# A nanobody against a DUF2442 domain-containing protein

The nanobody covers a patch of the target, a DUF2442 domain-containing protein, made of short strands, the loops around them and a little of a helix. The strands present a tyrosine, a histidine and two aspartates, while the loops add prolines, small nonpolar residues and glutamates. Whether a mutation raises or lowers binding is a computational prediction, as is every structure described here, and none of it has been confirmed by measurement.

Target sequence: MNITERELVEAERNMARLRGDARAVSAHYDRRADRVLVRLSTGLELAFPPSMAEGLADASPADLNQIEVSPAGLGLHWPRLDADLYLPALLQGVFGSPSWMAA

Starting nanobody: QGQLVESGGGLVQPGGSLRLSCADAGSISRGTLMAWYRQAPGKERELVARILNKSFIDYADFVKGRFTISRDNAKSTLYLQMNSLKPEDTAMYYCARQDLWDEDLREYWGQGTRVTVSA

The two are predicted to dock like this:
């Protein structure tokens, strides 16, 4: 094994860059797994339970099924809940307001 | 005219506070993303904080709880409360706006307001 610390730091920096450029191309709710799934332009997929996100936590599956992705892939909207999520924030681990995240 | 106008900058001693305002003549909706950026001389413009309605607020790591972004939709005004200011916070501060549901995702920028933190 001869991977250097410099190579590890470069790999971490490259992954951070990829997350910063990511856009949502599609999104849906998987009722069986109880997860929102967001397909990213990077080829990766973000998955999270609705209970994690402010505005989605107490929603019915029927309301969670209706998801709109904004034209540039930065916004997600649930028209039946009037709830919005911002993809760059989700990728940073932010799923709601500061008070939501502290609770 | 849909222009962003910043105010509230000035000269302050270390440890002091300032409140920046950004007036936006356009209507603010749930898809309106607003942000504060800063640029120190010779440095790249960097994000300070951004807000998408009340549900998503994002701060740069260097803020460390010292700044608070907020907006008043009735007044179409974005705020940045800056406490515990340090000399490294010296920069031109810019307000930015983007509507996530516009097909062209056009960014609008203000002219900036200067913040100087010095003894």
């Amino acid at each position: 094994m001869n991977i250097t610390e410099r190579e590890l730091v470069e790999a971490e920096r490259n992954m951070a860059r990829l997350r910063g450029d990511a856009r949502a191309v599609s999104a849906h709710y998987d009722r069986r797994a109880d997860r929102v799934l967001v397909r990213l332009s990077t080829g990766l997929e973000l998955a999270f339970p609705p209970s994690m996100a402010e505005g989605l936590a107490d929603a019915s599956p029927a309301d969670l099924n209706q998801i709109e992705v904004s034209p540039a892939g930065l916004g997600l909207h649930w028209p039946r809940l009037d709830a919005d999520l911002y993809l760059p924030a989700l990728l940073q681990g932010v799923f709601g307001s500061p008070s939501w995240m502290a609770a | 005219q849909g222009q962003l106008v910043e105010s509230g900058g000035g000269l302050v001693q270390p440890g002091g506070s300032l409140r920046l305002s950004c007036a936006d003549a356009g209507s603010i909706s749930r898809g309106t993303l607003m942000a504060w950026y800063r640029q120190a001389p010779g440095k790249e413009r960097e994000l300070v904080a951004r807000i998408l309605n009340k549900s998503f607020i994002d701060y740069a790591d260097f803020v460390k709880g010292r700044f608070t972004i907020s907006r008043d939709n009735a007044k179409s005004t974005l705020y940045l409360q800056m406490n515990s200011l340090k000399p490294e916070d010296t920069a031109m501060y810019y307000c930015a706006r983007q509507d996530l549901w516009d097909e062209d995702l056009r960014e609008y920028w203000g002219q900036g307001t200067r913040v100087t933190v010095s003894a």

Residues are numbered sequentially along each chain, not by an antibody scheme. In the starting model, Arg30 of the binder's CDR1 meets target His77 and Asp84. Phe56 of CDR2 lies among target Leu85, Tyr86, Ala89 and the loop from Val94 to Gly96. In CDR3, Leu100 touches target Leu74 and Tyr86, and Trp101 rests against target Glu68 through Pro71 and His77. Each mutant is made from, and compared with, the parent sequence, meaning the best design up to that point.

## Ser55Tyr/Trp101Asn

Computed binding goes down sharply. In the parent, binder Ser55 makes a backbone-to-backbone hydrogen bond with target Ser97, and Trp101 spans the target's Glu68–Pro71 loop and His77. The mutant cannot be placed reliably on the target, so its contacts are unknown. A small, polar asparagine probably cannot cover the surface that an indole does, although the added bulk at position 55 may also contribute.

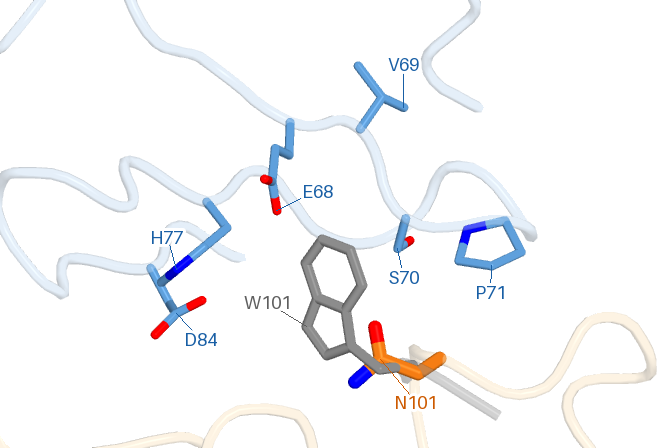
Trp101Asn, with the old side chain in gray, the new one in orange, and target residues including Glu68, Pro71 and His77 in blue. Throughout, dashed lines are the polar contacts of just the one model drawn; only those that persist from model to model count as bonds in the text.

## Leu52Met/Trp101Met

This pair is expected to reduce affinity. Binder Leu52 normally touches target Tyr86, but the mutant has no trustworthy bound model for comparison. Methionine keeps both positions nonpolar, which suggests that shape matters as well: a flexible chain may be a poor substitute for the flat ring of Trp101.

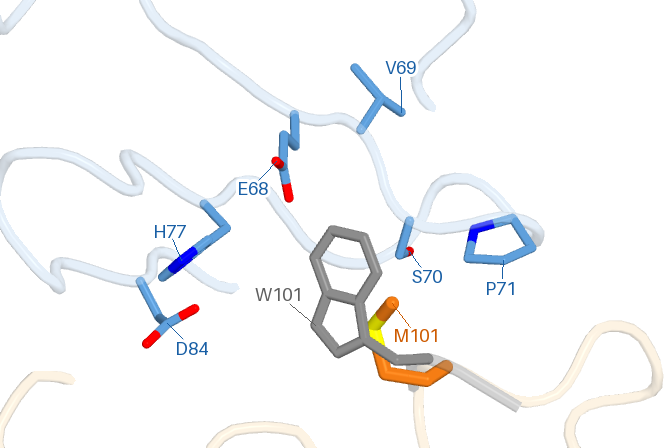
Trp101Met beside target Glu68 through Pro71 and His77.

## Arg30His/Leu52Tyr

The calculation favors this mutant, and it becomes the parent sequence. Binder His30 stays against target His77 and Asp84, exchanging arginine's hydrogen bond to the first and salt bridge to the second for a hydrogen bond to Asp84. Binder Tyr52 keeps the contact with target Tyr86 and also reaches Leu85. Either the compact histidine or the broader ring at 52 could account for the gain.

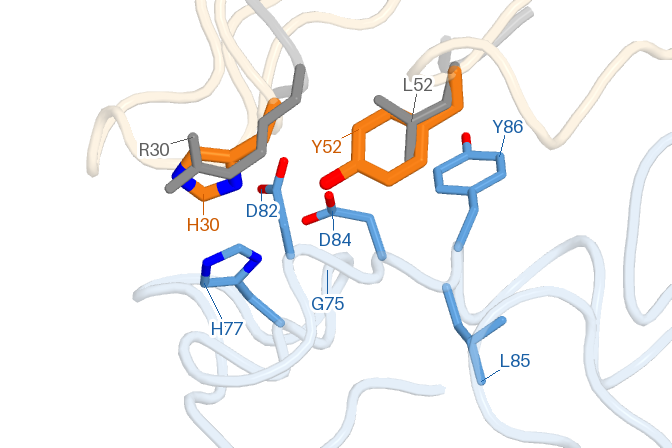
Arg30His and Leu52Tyr with target His77, Asp84, Leu85 and Tyr86.

## Tyr52Phe/Glu107Asp

Computed binding is essentially unchanged, and the parent stays. Binder Phe52 touches target Leu85 and Tyr86 as tyrosine does, and adds Asp84, so the hydroxyl appears dispensable. Binder position 107, in CDR3, makes no lasting contact with either acid in place.

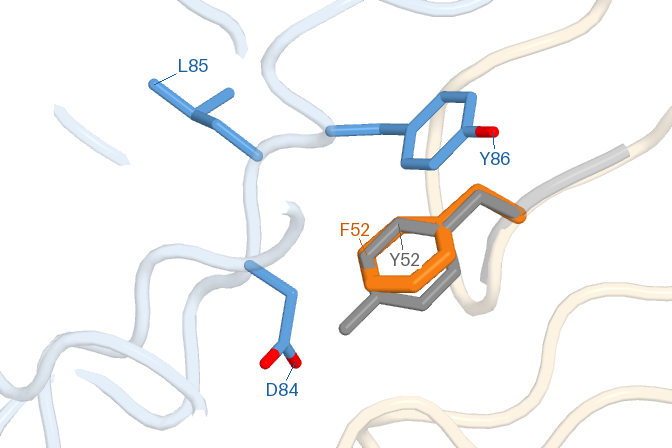
Tyr52Phe near target Asp84, Leu85 and Tyr86, with the parent overlaid on the mutant's pose.

## Tyr52Arg/Leu105Ile

These mutations are strongly disfavored by the calculation, which finds no dependable bound arrangement. In the parent, Tyr52 lies on target Leu85 and Tyr86, and Leu105 on target Ala72 and Leu74. A positive charge in the largely nonpolar contact at 52 is the likelier problem, but isoleucine's different branching cannot be excluded.

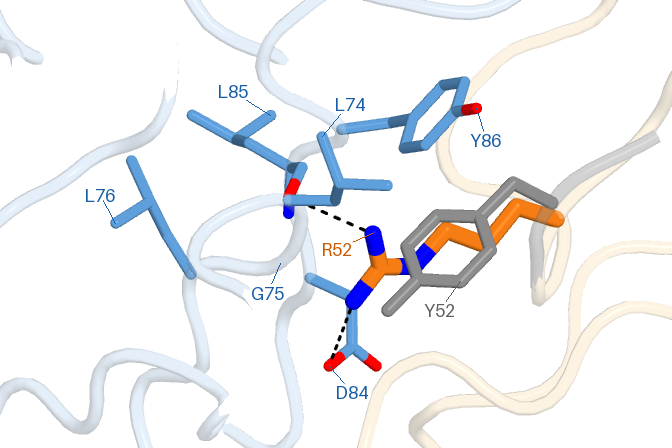
Tyr52Arg among target Leu74, Asp84, Leu85 and Tyr86.

## His30Arg/Leu105Asp

Predicted affinity holds about level, so neither mutation is kept. Binder Arg30 hydrogen-bonds to target His77 and forms salt bridges with Asp82 and Asp84, while Asp105 keeps target Ala72 but lets go of Leu74. Elsewhere, binder Arg50 gains target Tyr86 and Trp101 loses target Pro71. The new charge pairs may offset the lost packing, or both may matter little.

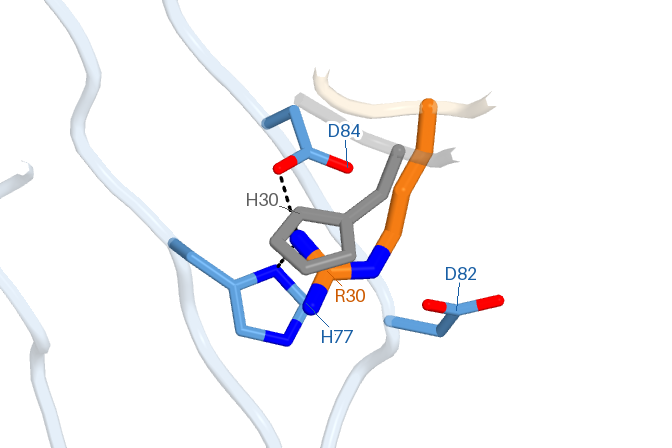
His30Arg with target His77, Asp82 and Asp84.

## Leu33Asn/Phe56Arg

Computed binding goes down. Binder Asn33 still touches target Tyr86, as leucine does. Arg56, however, keeps none of phenylalanine's contacts with target Leu85, Tyr86 and Val94 through Gly96, and binder His30 also comes away from target Asp84. The contacts point to position 56, where a charged group seems ill suited to a hydrophobic patch, though the two mutations are not separated.

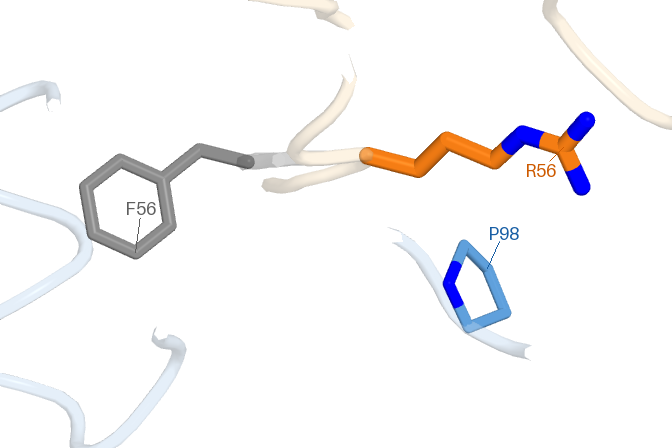
Phe56Arg and target Pro98, with the parent overlaid on the mutant's pose.

## Tyr52Ile/Ser55Asn

The calculation has no clear preference, and the parent is retained. Binder Ile52 gives up target Leu85 but holds Tyr86, suggesting that this position does not need a ring. Binder Asn55 preserves the hydrogen bond to target Ser97, which joins two backbones and so does not rely on serine's hydroxyl.

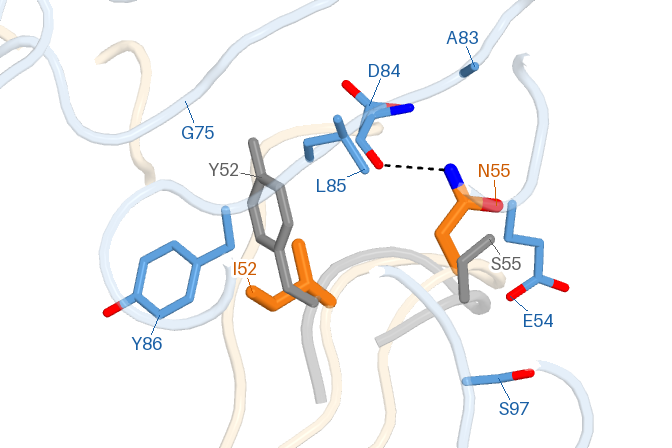
Ser55Asn and Tyr52Ile with target Glu54, Leu85, Tyr86 and Ser97.

## His30Arg/Tyr52Phe

No real change in affinity is expected, and the pair is set aside. Binder Arg30 replaces histidine's hydrogen bond to target Asp84 with a salt bridge, and Phe52 adds a contact with the same aspartate. Binder Asn53 loses its own hydrogen bond there, while Ser55 picks up target Gly96. Interactions around the aspartate seem to be traded without net benefit.

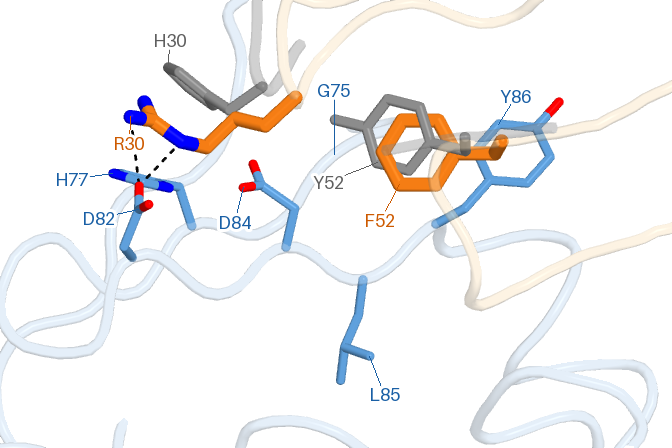
His30Arg and Tyr52Phe beside target His77, Asp84, Leu85 and Tyr86.

## His30Tyr/Asn53Tyr

Computed binding stays about where it is, as does the parent sequence. Both new tyrosines touch target Asp84, and Tyr30 also retains target His77, but the hydrogen bonds from both positions to the aspartate disappear. Binder Tyr52 now touches that aspartate too, and Lys54 forms a salt bridge with target Asp82, which may compensate.

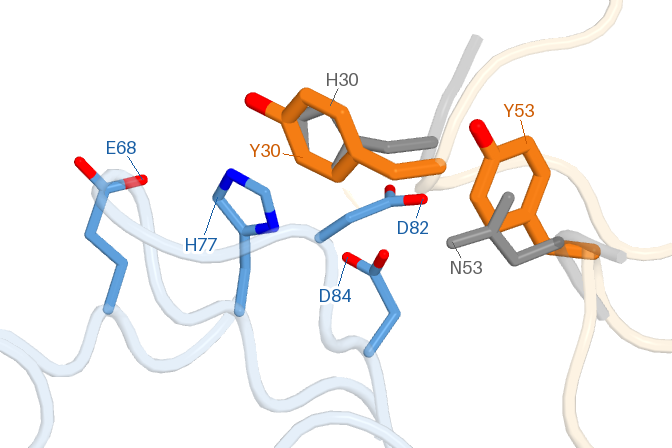
His30Tyr and Asn53Tyr with target Glu68, His77, Asp82 and Asp84.

## His30Arg/Glu107Phe

This combination is disfavored by the calculation. Binder Arg30 hydrogen-bonds to target His77 and touches Asp84, but without histidine's hydrogen bond to it or a salt bridge. Phe107, like the glutamate, has no persistent target contact. Since Arg30 is tolerated in other mutants of this parent, suspicion falls on Phe107, though the contacts do not show why.

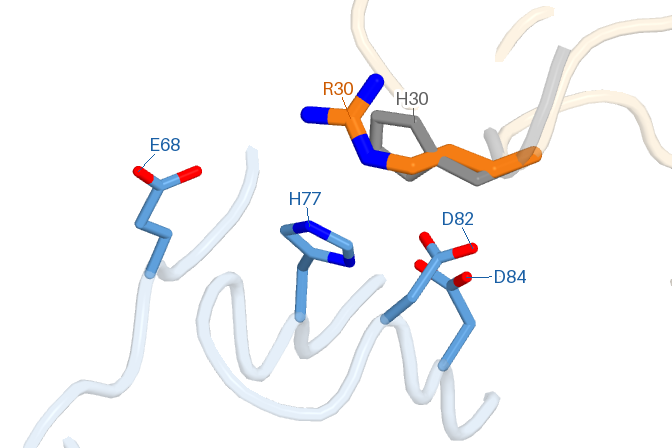
His30Arg near target Glu68, His77, Asp82 and Asp84.

## Thr32Ser/Tyr52Leu

Computed binding goes up, and both mutations enter the parent sequence. Binder position 52 returns to leucine, touching target Asp84 and Tyr86 instead of Leu85 and Tyr86. Neither threonine nor serine at 32 engages the target consistently. Binder Asn53 gains a hydrogen bond to the backbone of target Asp82, and Ile57 and Tyr59 reach target Ser97 and Pro98, respectively. The smaller side chains may let CDR2 settle differently, but neither can be credited alone.

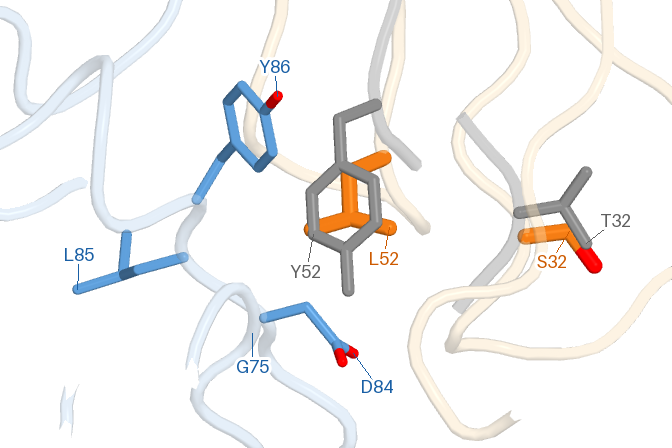
Tyr52Leu and Thr32Ser with target Gly75, Asp84, Leu85 and Tyr86.

## His30Asp/Ser55Thr

A large loss of affinity is predicted. In the new parent, His30 hydrogen-bonds to both target His77 and Asp84. Asp30 loses both bonds and sits near target Asp82, where repulsion between like charges is a plausible cost. Binder position 55 shifts its hydrogen bond from the backbone of target Glu54 to that of Asp84, and Trp101 loses target Gly75, suggesting a wider disturbance.

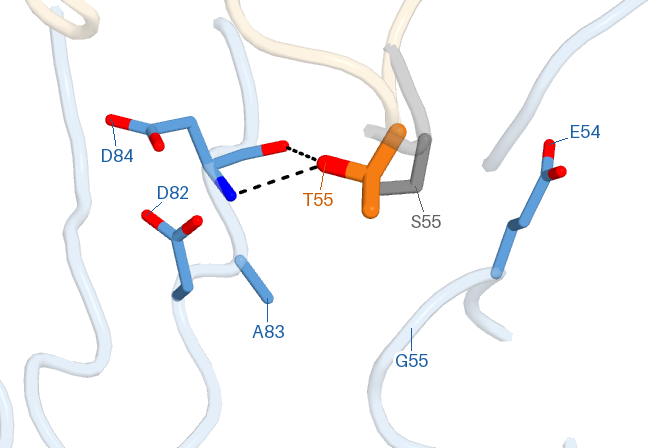
Ser55Thr with target Glu54, Gly55 and Asp82 through Asp84.

## Leu100Gln/Trp101Ala

Computed binding falls steeply, and no convincing complex emerges. The parent's Leu100 lies on target Leu74 and Tyr86, while Trp101 covers target Glu68 through Pro71 and Gly75 through His77. Making the first polar and cutting the second to a methyl group probably removes much of the nonpolar surface that CDR3 offers.

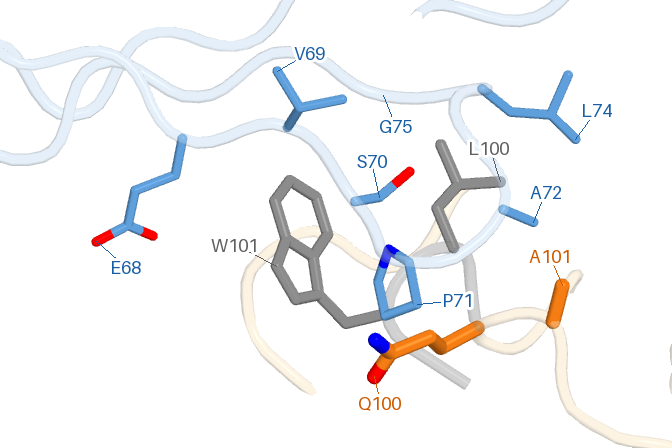
Trp101Ala and Leu100Gln overlaid on the parent's pose, with target Glu68 through Ala72, Leu74 and Gly75.

## His30Arg/Lys54Glu

The calculation strongly disfavors this mutant. Binder Lys54 pairs with target Asp82 in the parent, whereas the new glutamate only grazes the target's Glu54 and Ser97. Binder Arg30 retains just a contact with target His77, and Asn53 loses its hold on target Asp82 and Asp84. Reversing a charge beside these acids is a likely cause, although arginine may also fit this parent less well than the previous one.

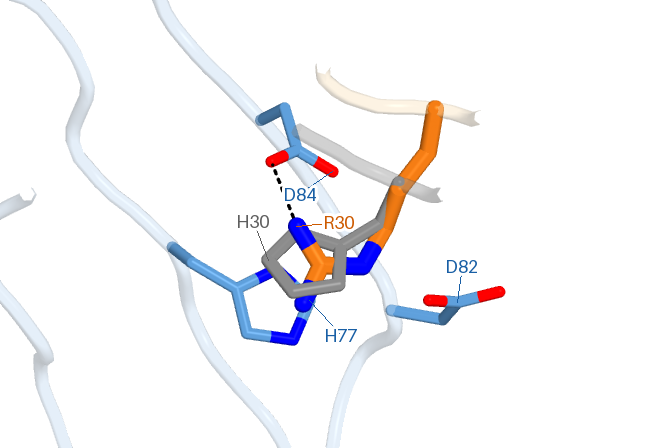
His30Arg alongside target His77, Asp82 and Asp84.

## His30Lys/Ile57Met

This pair is expected to reduce affinity greatly. Binder Lys30 forms a salt bridge with target Asp82 but abandons His77 and Asp84, and Met57 keeps target Pro98 while losing Ser97. Binder Asn53 loses its hydrogen bonds to both target aspartates, and Leu52 leaves target Asp84. New contacts from binder Ser55 to target Glu54 and Gly96, even with the salt bridge, apparently cannot replace that network.

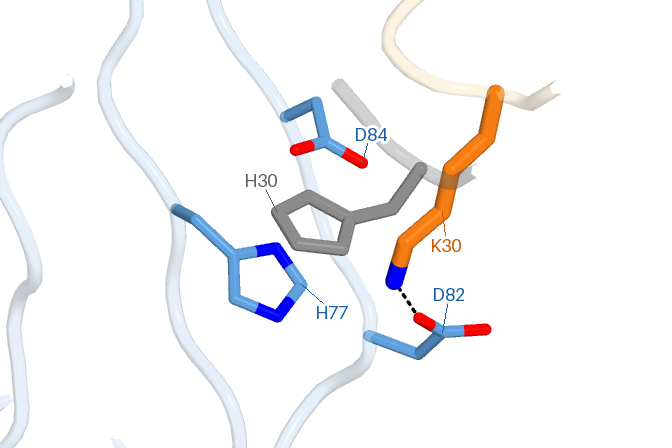
His30Lys with target His77, Asp82 and Asp84.

## Leu33Trp/Asp99Ser

These mutations are expected to enhance affinity, and both are carried forward. Binder Trp33 touches target Tyr86 as leucine does, but offers a broader aromatic face. Position 99 has no stable contact before or after, though removing a negative charge could help against an acidic surface.

CDR2 also adjusts: Ser55 hydrogen-bonds to target Glu54 and touches Gly96, and Leu52 leaves target Asp84. Binder Asn53 exchanges its earlier hydrogen bonds for one to the backbone of target Asp84. Much of this shift also occurs in His30Lys/Ile57Met, so it is unlikely to explain the gain by itself.

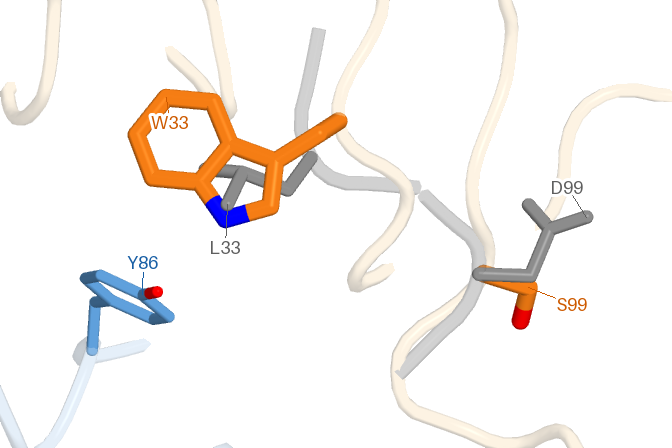
Leu33Trp and Asp99Ser with target Tyr86.

## Ser55Asp/Leu100Glu

Computed binding drops a long way, and the mutant's position on the target is uncertain. In the parent, Ser55 hydrogen-bonds to target Glu54, which an aspartate would probably repel. Binder Leu100 sits on target Leu74 and Tyr86, where a glutamate would have to shed water without an obvious partner for its charge. Either could explain the result.

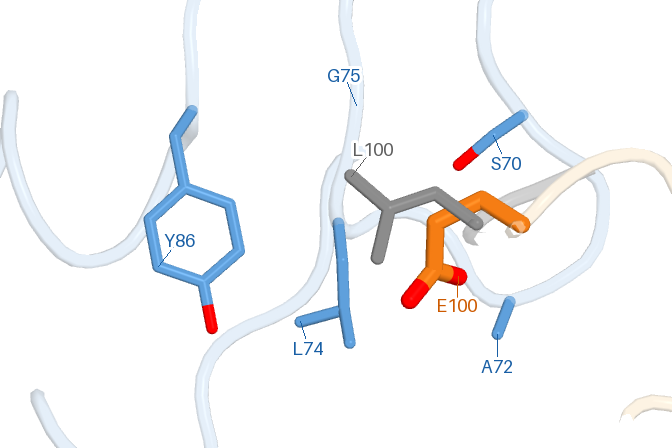
Leu100Glu overlaid on the parent's pose, near target Ala72, Leu74 and Tyr86.

## Ser55Tyr/Trp101Tyr

The calculation disfavors this pair, and the parent stands. Binder Tyr55 keeps the backbone bond to target Ser97 and touches target Glu54 and Gly55, but loses serine's hydrogen bond to Glu54. Binder Tyr101 reaches target Gly75 and hydrogen-bonds to the backbone of Leu76 and His77, while giving up Val69 and Pro71. The smaller ring can occupy the site, yet its new bonds seem not to repay the losses at the two positions.

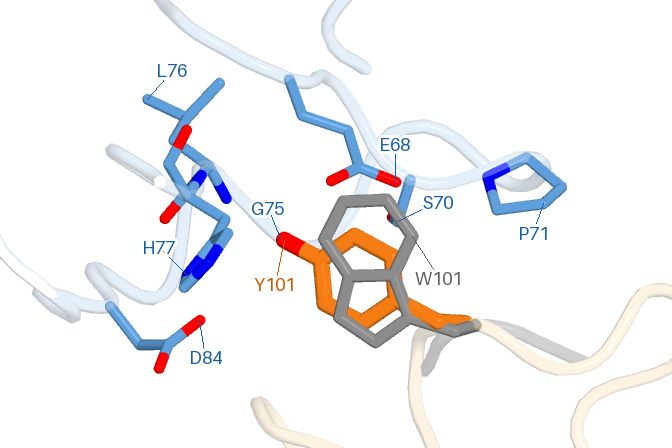
Trp101Tyr with target Glu68, Ser70, Pro71, Leu76 and His77.

## The resulting design: Arg30His/Thr32Ser/Leu33Trp/Asp99Ser

The best design overall is the Leu33Trp/Asp99Ser mutant, which inherits Arg30His and Thr32Ser and has the original leucine at 52. Its computed binding is far better than that of the starting nanobody, and its interface is modelled with confidence.

Final nanobody: QGQLVESGGGLVQPGGSLRLSCADAGSISHGSWMAWYRQAPGKERELVARILNKSFIDYADFVKGRFTISRDNAKSTLYLQMNSLKPEDTAMYYCARQSLWDEDLREYWGQGTRVTVSA

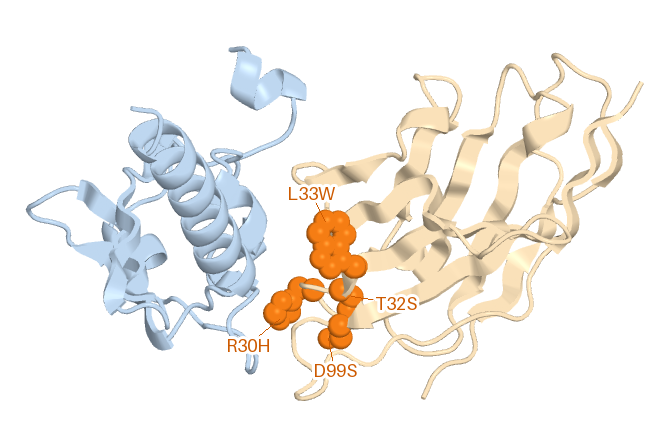
The final complex, with the target in pale blue, the binder in pale orange and side chains that differ from the start as orange spheres.

## What this target wants from a binder

The predictions favor a nonpolar cluster around target Tyr86, supplied by binder Trp33, Leu52, Phe56 and Leu100. Phe56 extends it to target Leu85, Ala89 and Val94, and Leu100 to target Leu74. Position 52 is accommodating, accepting leucine, isoleucine, phenylalanine or tyrosine. Binder position 101 appears to need a large, flat side chain across the target's Glu68–Pro71 loop and His77, since every mutant lacking that tryptophan is disfavored.

At the acidic edge of the site, the calculation prefers designs whose residue 30 reaches both target His77 and Asp84. Histidine hydrogen-bonds to both, and arginine and tyrosine are tolerated in some backgrounds. A small, neutral serine or asparagine suits binder position 55, whose backbone pairs with target Ser97. Binder Lys54, Ser32 and Ser99 are worth keeping, although mutations always come in pairs here and individual roles remain inferences.

The predictions argue against charges at binder positions 52, 56 and 100, against acids at 30, 54 and 55, and against shrinking Trp101. They also give little reason to pursue a new salt bridge or hydrogen bond at the expense of existing packing.